# Designing a minibinder for ribosomal protein bS6

The target is small ribosomal subunit protein bS6 from the PVC group.

Target sequence: MTSYDAMIILTLPVTEQTLEEKLDKIRAEIEKLGGTVGQITRLGRQSFARPLQKQDAGFYVLITFDMAPAKIVTLRERLKLNQDVFRAQVTLAAATPNEVAQKTVQPAPAKATNPA

Starting binder: SAKIVNYEDELKDFYTYKPMVDTMEKFLSPEDTEEFKKVLNGELSEREAKRVLRKLYSLLEEKGRTGEFSDKDILKGKMVIFYILFELEQ

Predicted complex (target, then binder):
């Protein structure tokens, strides 16, 4: 299992209720591939630097999740077929949150300091 | 169930060129900042630009783990990188 970030651009319009439905579908796709969704961050309507297919904005969502690396190609393909998803980018995140938490929570092993 | 966080109002208008440089500059050495500007100015091939952007994304992940920067600042940097990755794929 490896941590990933997906930036997903949803087609407009997006309302509060339709957002939940669209995010539930994406969550289900991740789970069908054995992944686990961590955090979903709403970034809202953002303009593109250049208009795409007569669209100049979309609704941005950042999703953190864990998934087997072998399944990422399949996830990208599933997202391309989702009519709610205009664009999606998936990138490798850092080490799993559990590994980061262990290193951060264990301050310079206090017991590894100079035992006299 | 996944935790949903809303940063909509805090990240408005991040996509303009000067705010993108200002956002990234705080994380970067002067040399990395100049390399980032080359990406924005179109001075690198697509392959080179992607390599730079993925390097900078890893740096943001590292800085997010240290707690040196707020979650908002790290997220804003990640958004800048993804925004440019989308532009490069056109």

All structures here are predictions, and every effect on binding is computed from them rather than measured.

## Design 1

Binder Y15 grazes target Q46 and S47, and D71 has no steady contact. Binder E61 rests against target A93 and A94, near the like-charged D5. Will Y15K, E61I and D71E let the binder engage more strongly?

Yes, the prediction improves, making this the current lead. K15 and E71 hydrogen-bond to target Q46 and Q39 respectively. I61 keeps the alanine contacts and probably relieves charge repulsion, though no mutation can be credited alone.

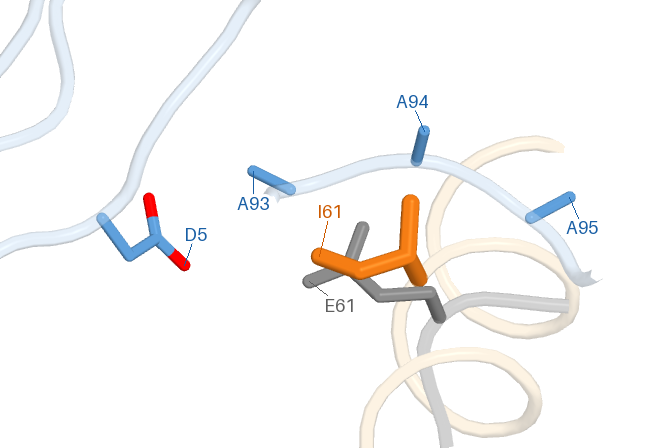
E61I beside target D5, A93 and A94, with the old side chain gray, the new one orange and target residues blue. Dashes in these pictures mark polar contacts in a single prediction; the text counts only contacts that most of the models share.

## Design 2

Binder K3 pairs its backbone with target I40, while L59 makes no lasting contact. What do K3R and L59V do to binding?

They enhance predicted binding and join the current lead. R3 keeps the pairing and adds a hydrogen bond to target Q39, a possible contributor. V59 stays off the interface.

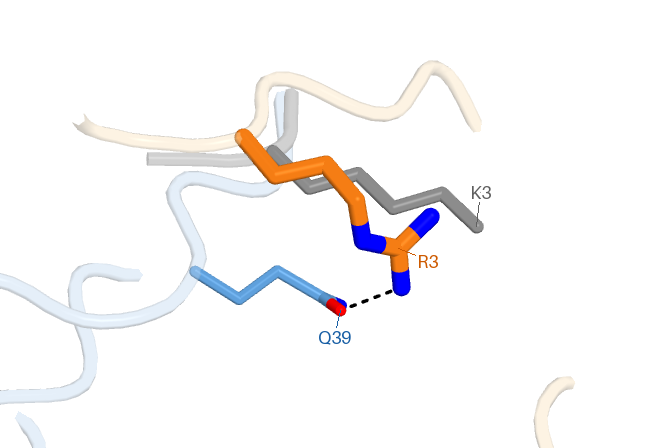
K3R beside target Q39.

## Design 3

Binder I61 touches target A93 and A94, and F82 lies against target D5, M7, L62, Q89 and T91. Are I61T and F82A affinity-enhancing, affinity-reducing or affinity-neutral?

Affinity-reducing, as modelled. T61 touches only target A93, hydrogen-bonding to its backbone, and A82 reaches only target M7. Alanine probably leaves the ring's space unfilled.

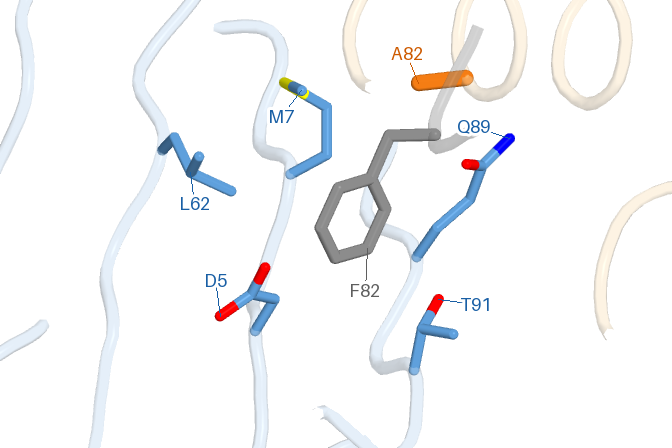
F82A amid target D5, M7, L62, Q89 and T91.

## Design 4

Binder I61 sits by the two alanines. Binder F86 contacts target M7, I9, Y60 and R87 through Q89. Will I61A and F86D strengthen the interaction?

No, it is predicted to be far weaker. A61 retains only target A94. D86 forms a salt bridge with target R87 but abandons the rest, suggesting that charge cannot replace this broad hydrophobic contact.

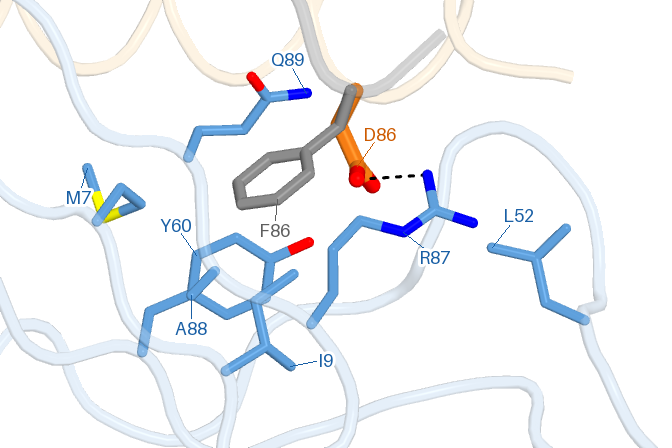
F86D near target M7, I9, Y60 and R87.

## Design 5

Binder R51 has no regular partner. Binder Y57 hydrogen-bonds to target D5 and leans on D5 and T91. How do R51Y and Y57N affect binding?

They greatly impair computed binding. Y51 finds no partner, and N57 instead hydrogen-bonds to the backbone of target L92. Asparagine seems too short to do tyrosine's job.

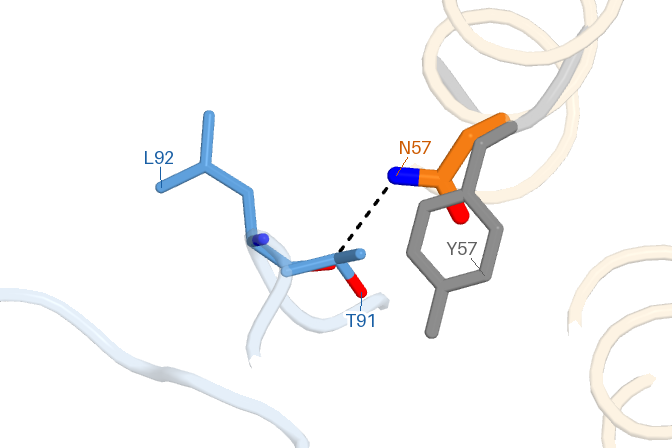
Y57N near target T91 and L92, with the old binder overlaid on the new pose.

## Design 6

Binder Y57 engages target D5 and T91, while L75 covers target T41 and L43. How would you categorise Y57T with L75P?

Strongly affinity-reducing in the prediction, and the binder shifts position. T57 loses hold of the target, and P75 touches target T41 and L62. Proline may also distort its helix.

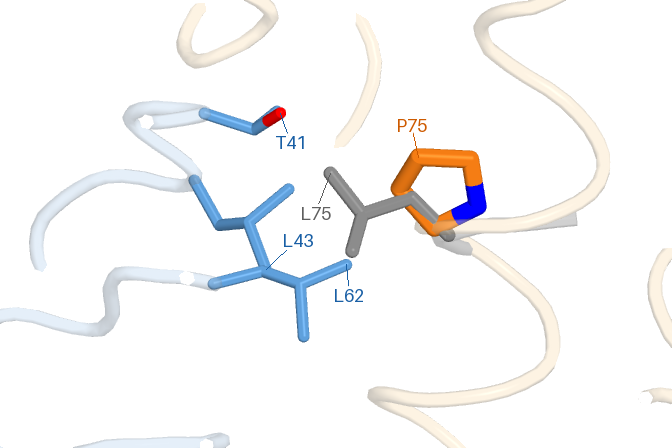
L75P near target T41, L43 and L62, with the old binder overlaid on the new pose.

## Design 7

Again, binder R51 is free and Y57 meets target D5 and T91. Will R51M and Y57A tighten binding?

No, much weaker binding is expected. Neither new residue holds a contact. Every replacement of Y57 accompanies a large loss, which implicates the missing tyrosine without isolating it.

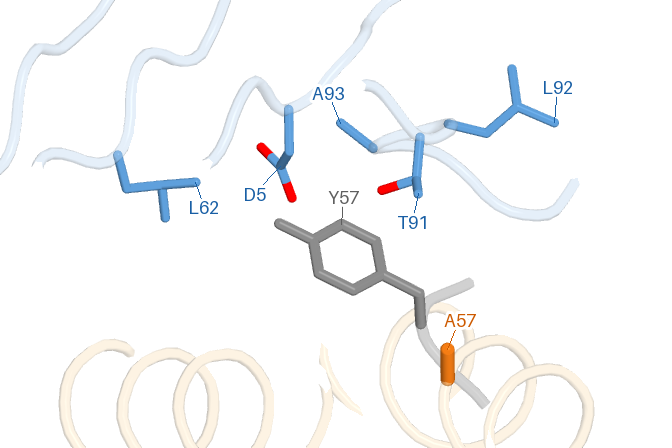
Y57A near target D5 and T91.

## Design 8

Binder E8 forms a salt bridge with target R42 and touches L43, G44 and F59. Binder K55 lacks steady contacts, and E89 brushes target R87 and Q89. What follows from E8A, K55R and E89M?

Predicted binding is severely impaired. A8 pairs with the backbone of target R42 and touches L43, R55 stays free, and M89 meets target R87. The lost salt bridge is a likely cause.

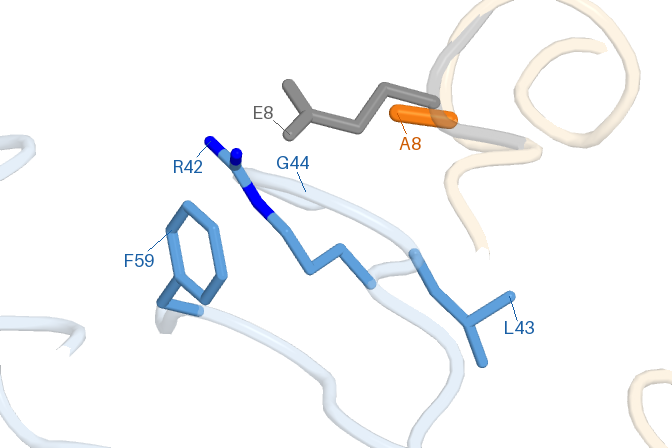
E8A beside target R42, L43, G44 and F59.

## Design 9

Binder R47 has no stable contact, and E89 only skims target R87 and Q89. In which category do R47G and E89A belong?

Affinity-neutral by prediction, and neither is kept. G47 remains free and A89 skims the same pair, so both original side chains appear dispensable.

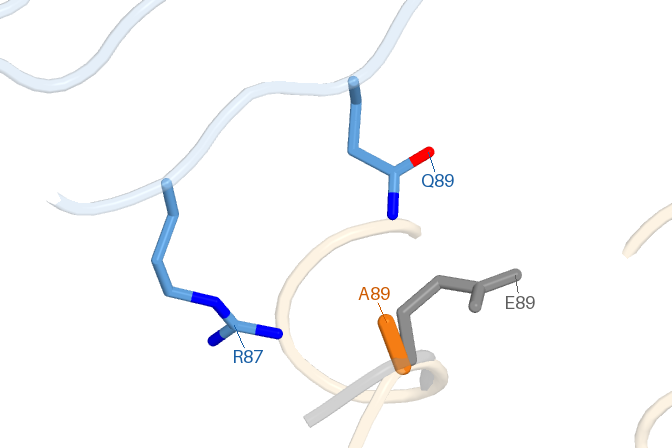
E89A near target R87 and Q89.

## Design 10

Binder R51 and V59 lie off the interface, while F86 fills the patch around target M7, I9 and Y60. Will R51W, V59Y and F86Q give a firmer grip?

No, the modelled grip weakens. W51 reaches target P107 through P109, and Y59 stays free. Q86 touches target I9 and F48 and keeps a backbone hydrogen bond to R87, but probably covers the patch less well than phenylalanine.

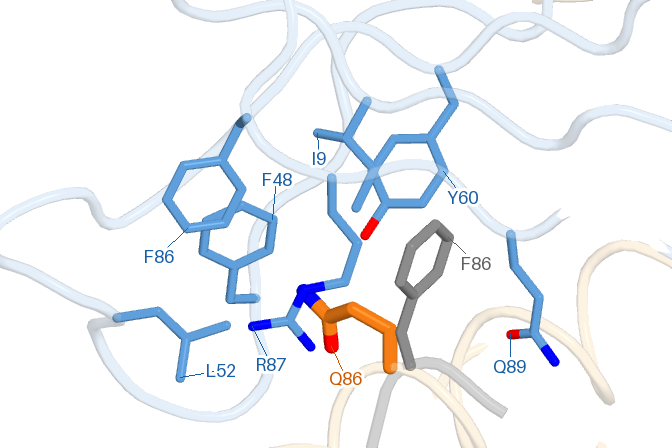
F86Q near target I9, F48, Y60 and R87.

## Design 11

Binder L11 touches target L43 and makes a backbone hydrogen bond to Q46. Binder T33 has no consistent contact. What do L11F and T33V do to binding?

They enhance computed binding and enter the current lead. F11 keeps target L43 but loses the hydrogen bond, V33 stays free, and binder E8 gains backbone pairing with target R42. The larger ring may suit the leucine, though the contacts give no clear explanation.

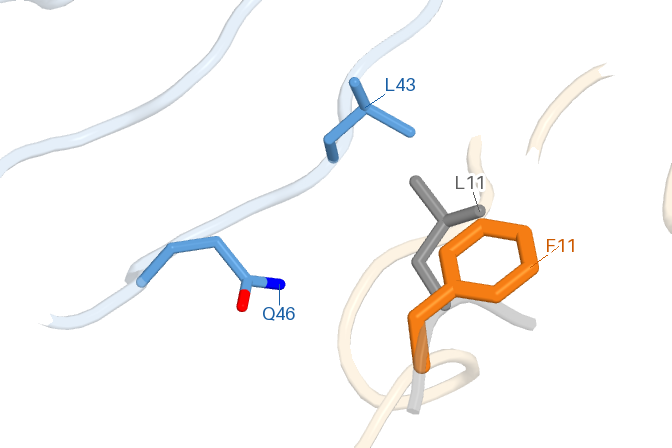
L11F beside target L43 and Q46.

## Design 12

Binder R3 pairs with the backbone of target G38 and I40 and hydrogen-bonds to Q39. Binder K15 hydrogen-bonds to target Q46. Do R3H and K15T enhance affinity, reduce it or neither?

They reduce predicted affinity. H3 retains only the pairing with target I40, and T15 loses contact, perhaps because threonine lacks lysine's reach.

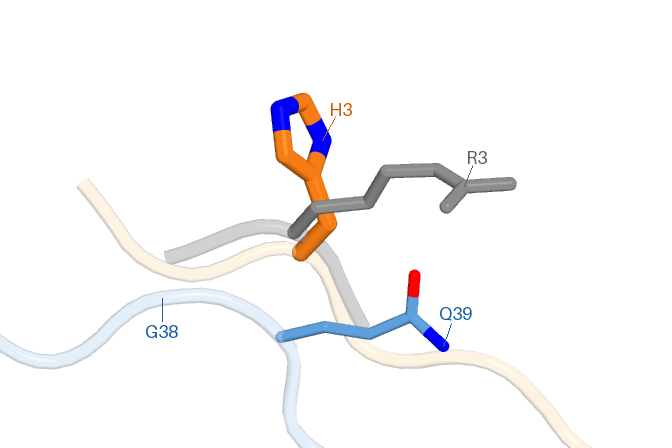
R3H beside target G38 and Q39.

## Design 13

Binder R3 and E71 both hydrogen-bond to target Q39. Will R3L and E71T make the binder engage more strongly?

No, about as strongly in the model, so the current lead stands. Both bonds vanish, while L3 still pairs with target I40. The bonds to Q39 therefore seem optional, which points toward K15T in design 12.

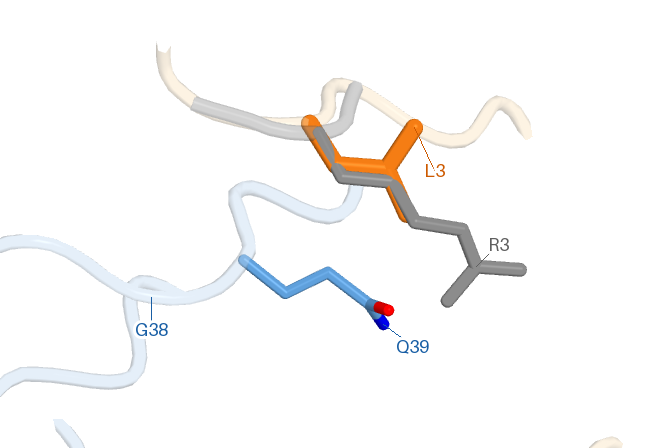
R3L beside target G38 and Q39.

## Design 14

Binder A2 nestles against target V37 and I40, and K78 forms a salt bridge with target D5. What effect do A2F and K78P have?

They badly impair predicted binding. The binder cannot be placed reliably, so its new contacts are unknown. Proline removes the charge and may disrupt the helix, while phenylalanine may crowd the strand.

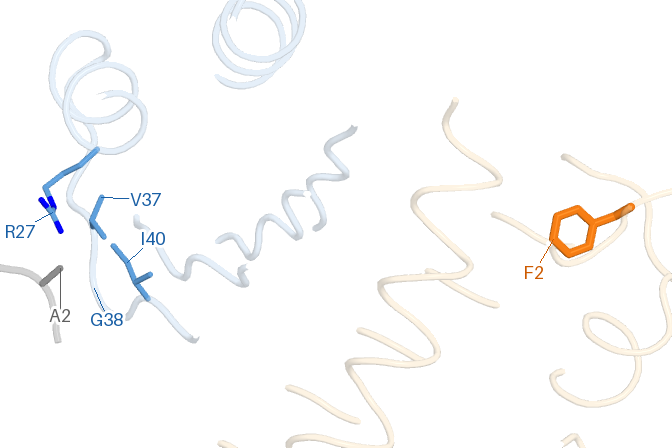
A2F near target V37 and I40, with the variant overlaid on the earlier design's pose.

## Design 15

Binder I4 touches target R42, and Q90 hydrogen-bonds to target R50. How would you classify I4L with Q90Y?

Affinity-neutral, as computed, and neither is carried forward. L4 now meets target I40, and Y90 meets target L52 and R87. The new contacts may simply offset the old.

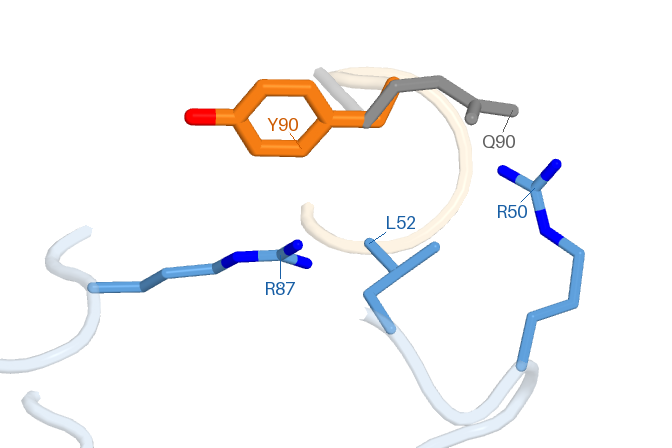
Q90Y near target R50, L52 and R87.

## Design 16

Binder K15 hydrogen-bonds to target Q46, and M79 lies against target L43 and Q46. Will K15Y and M79I strengthen binding?

No, it is predicted to weaken sharply. Y15 touches target Q46 without the bond, and I79 meets target M7, L43 and L62. Binder Y57 and L75 lose their packing against target D5 and T41 respectively, so branched isoleucine may unsettle the fit.

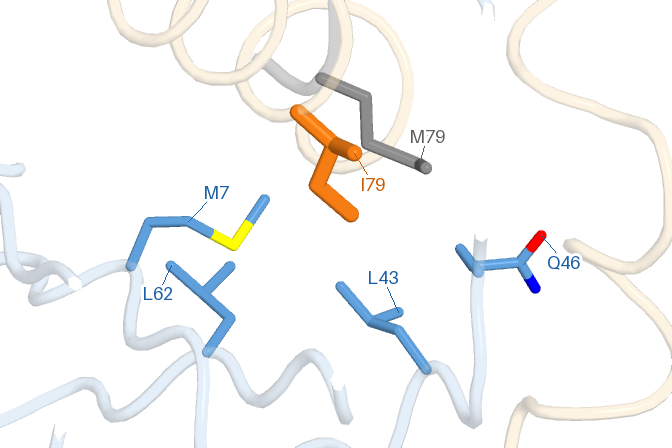
M79I amid target M7, L43, Q46 and L62.

## Design 17

Binder Y7 rests on target T41 and pairs with the backbone of R42. Binder Q90 hydrogen-bonds to target R50. What do Y7R and Q90E do to binding?

They impair modelled binding. R7 keeps tyrosine's contacts, and E90 forms a salt bridge with target R87. Losses elsewhere, including binder F86's backbone hydrogen bond to that arginine, may outweigh the gain.

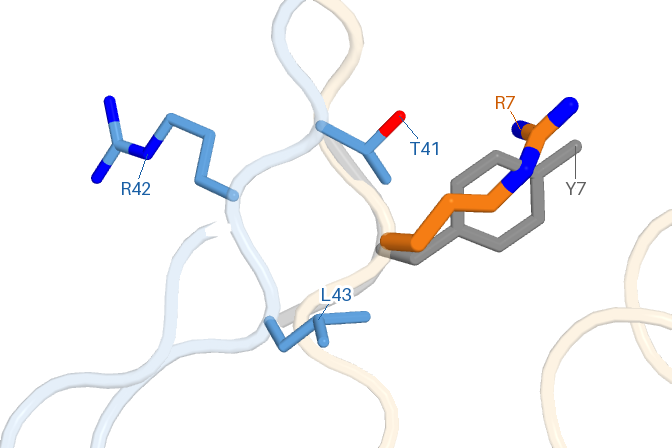
Y7R beside target T41, R42 and L43.

## Design 18

Binder Y7 meets target T41 and R42, I61 meets target A93 and A94, and L75 meets target T41 and L43. Which category fits Y7E, I61R and L75R?

Strongly affinity-reducing, by prediction. E7 keeps its contacts, R61 moves to target L92, and R75 trades target L43 for L62. Charges probably suit these largely nonpolar spots poorly.

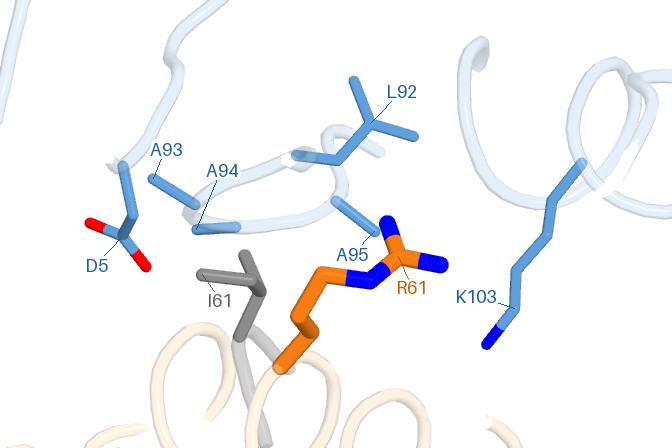
I61R near target D5, L92, A93 and A94.

## What the target wants

The best is design 11, which carries K3R, L11F, Y15K, T33V, L59V, E61I and D71E. It is predicted to bind far better than the starting binder, with a confidently modelled interface.

Final binder: SARIVNYEDEFKDFKTYKPMVDTMEKFLSPEDVEEFKKVLNGELSEREAKRVLRKLYSVLIEKGRTGEFSEKDILKGKMVIFYILFELEQ

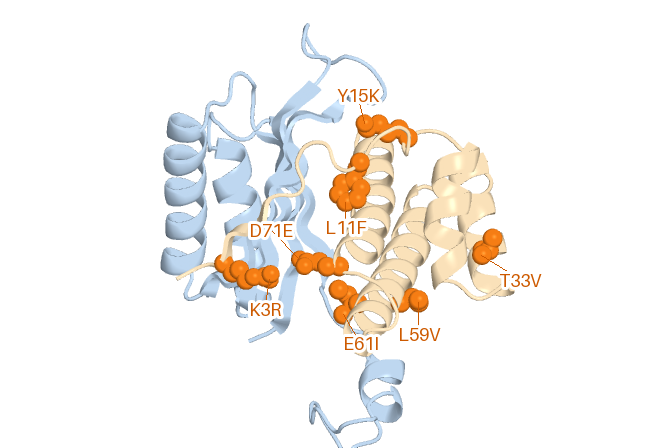
The final complex, with the target pale blue, the binder pale orange and side chains that differ from the start as orange spheres.

Since mutations always come in groups, each preference is an inference. The predictions favor a binder strand paired with target G38 through R42, with acidic binder E8 meeting R42. They favor aromatic rings at binder 82 and 86 over the surface around target M7, and binder Y57 and K78 as partners for target D5. Nonpolar binder F11, L75 and M79 suit target L43, and I61 suits target A93 and A94. Long, polar K15 reaches target Q46.

Binder positions 4, 47, 89 and 90 tolerate some change, as do the side chains facing target Q39. The predictions disfavor shrinking the aromatic anchors, putting charges on nonpolar patches and placing proline in the binder's last helix.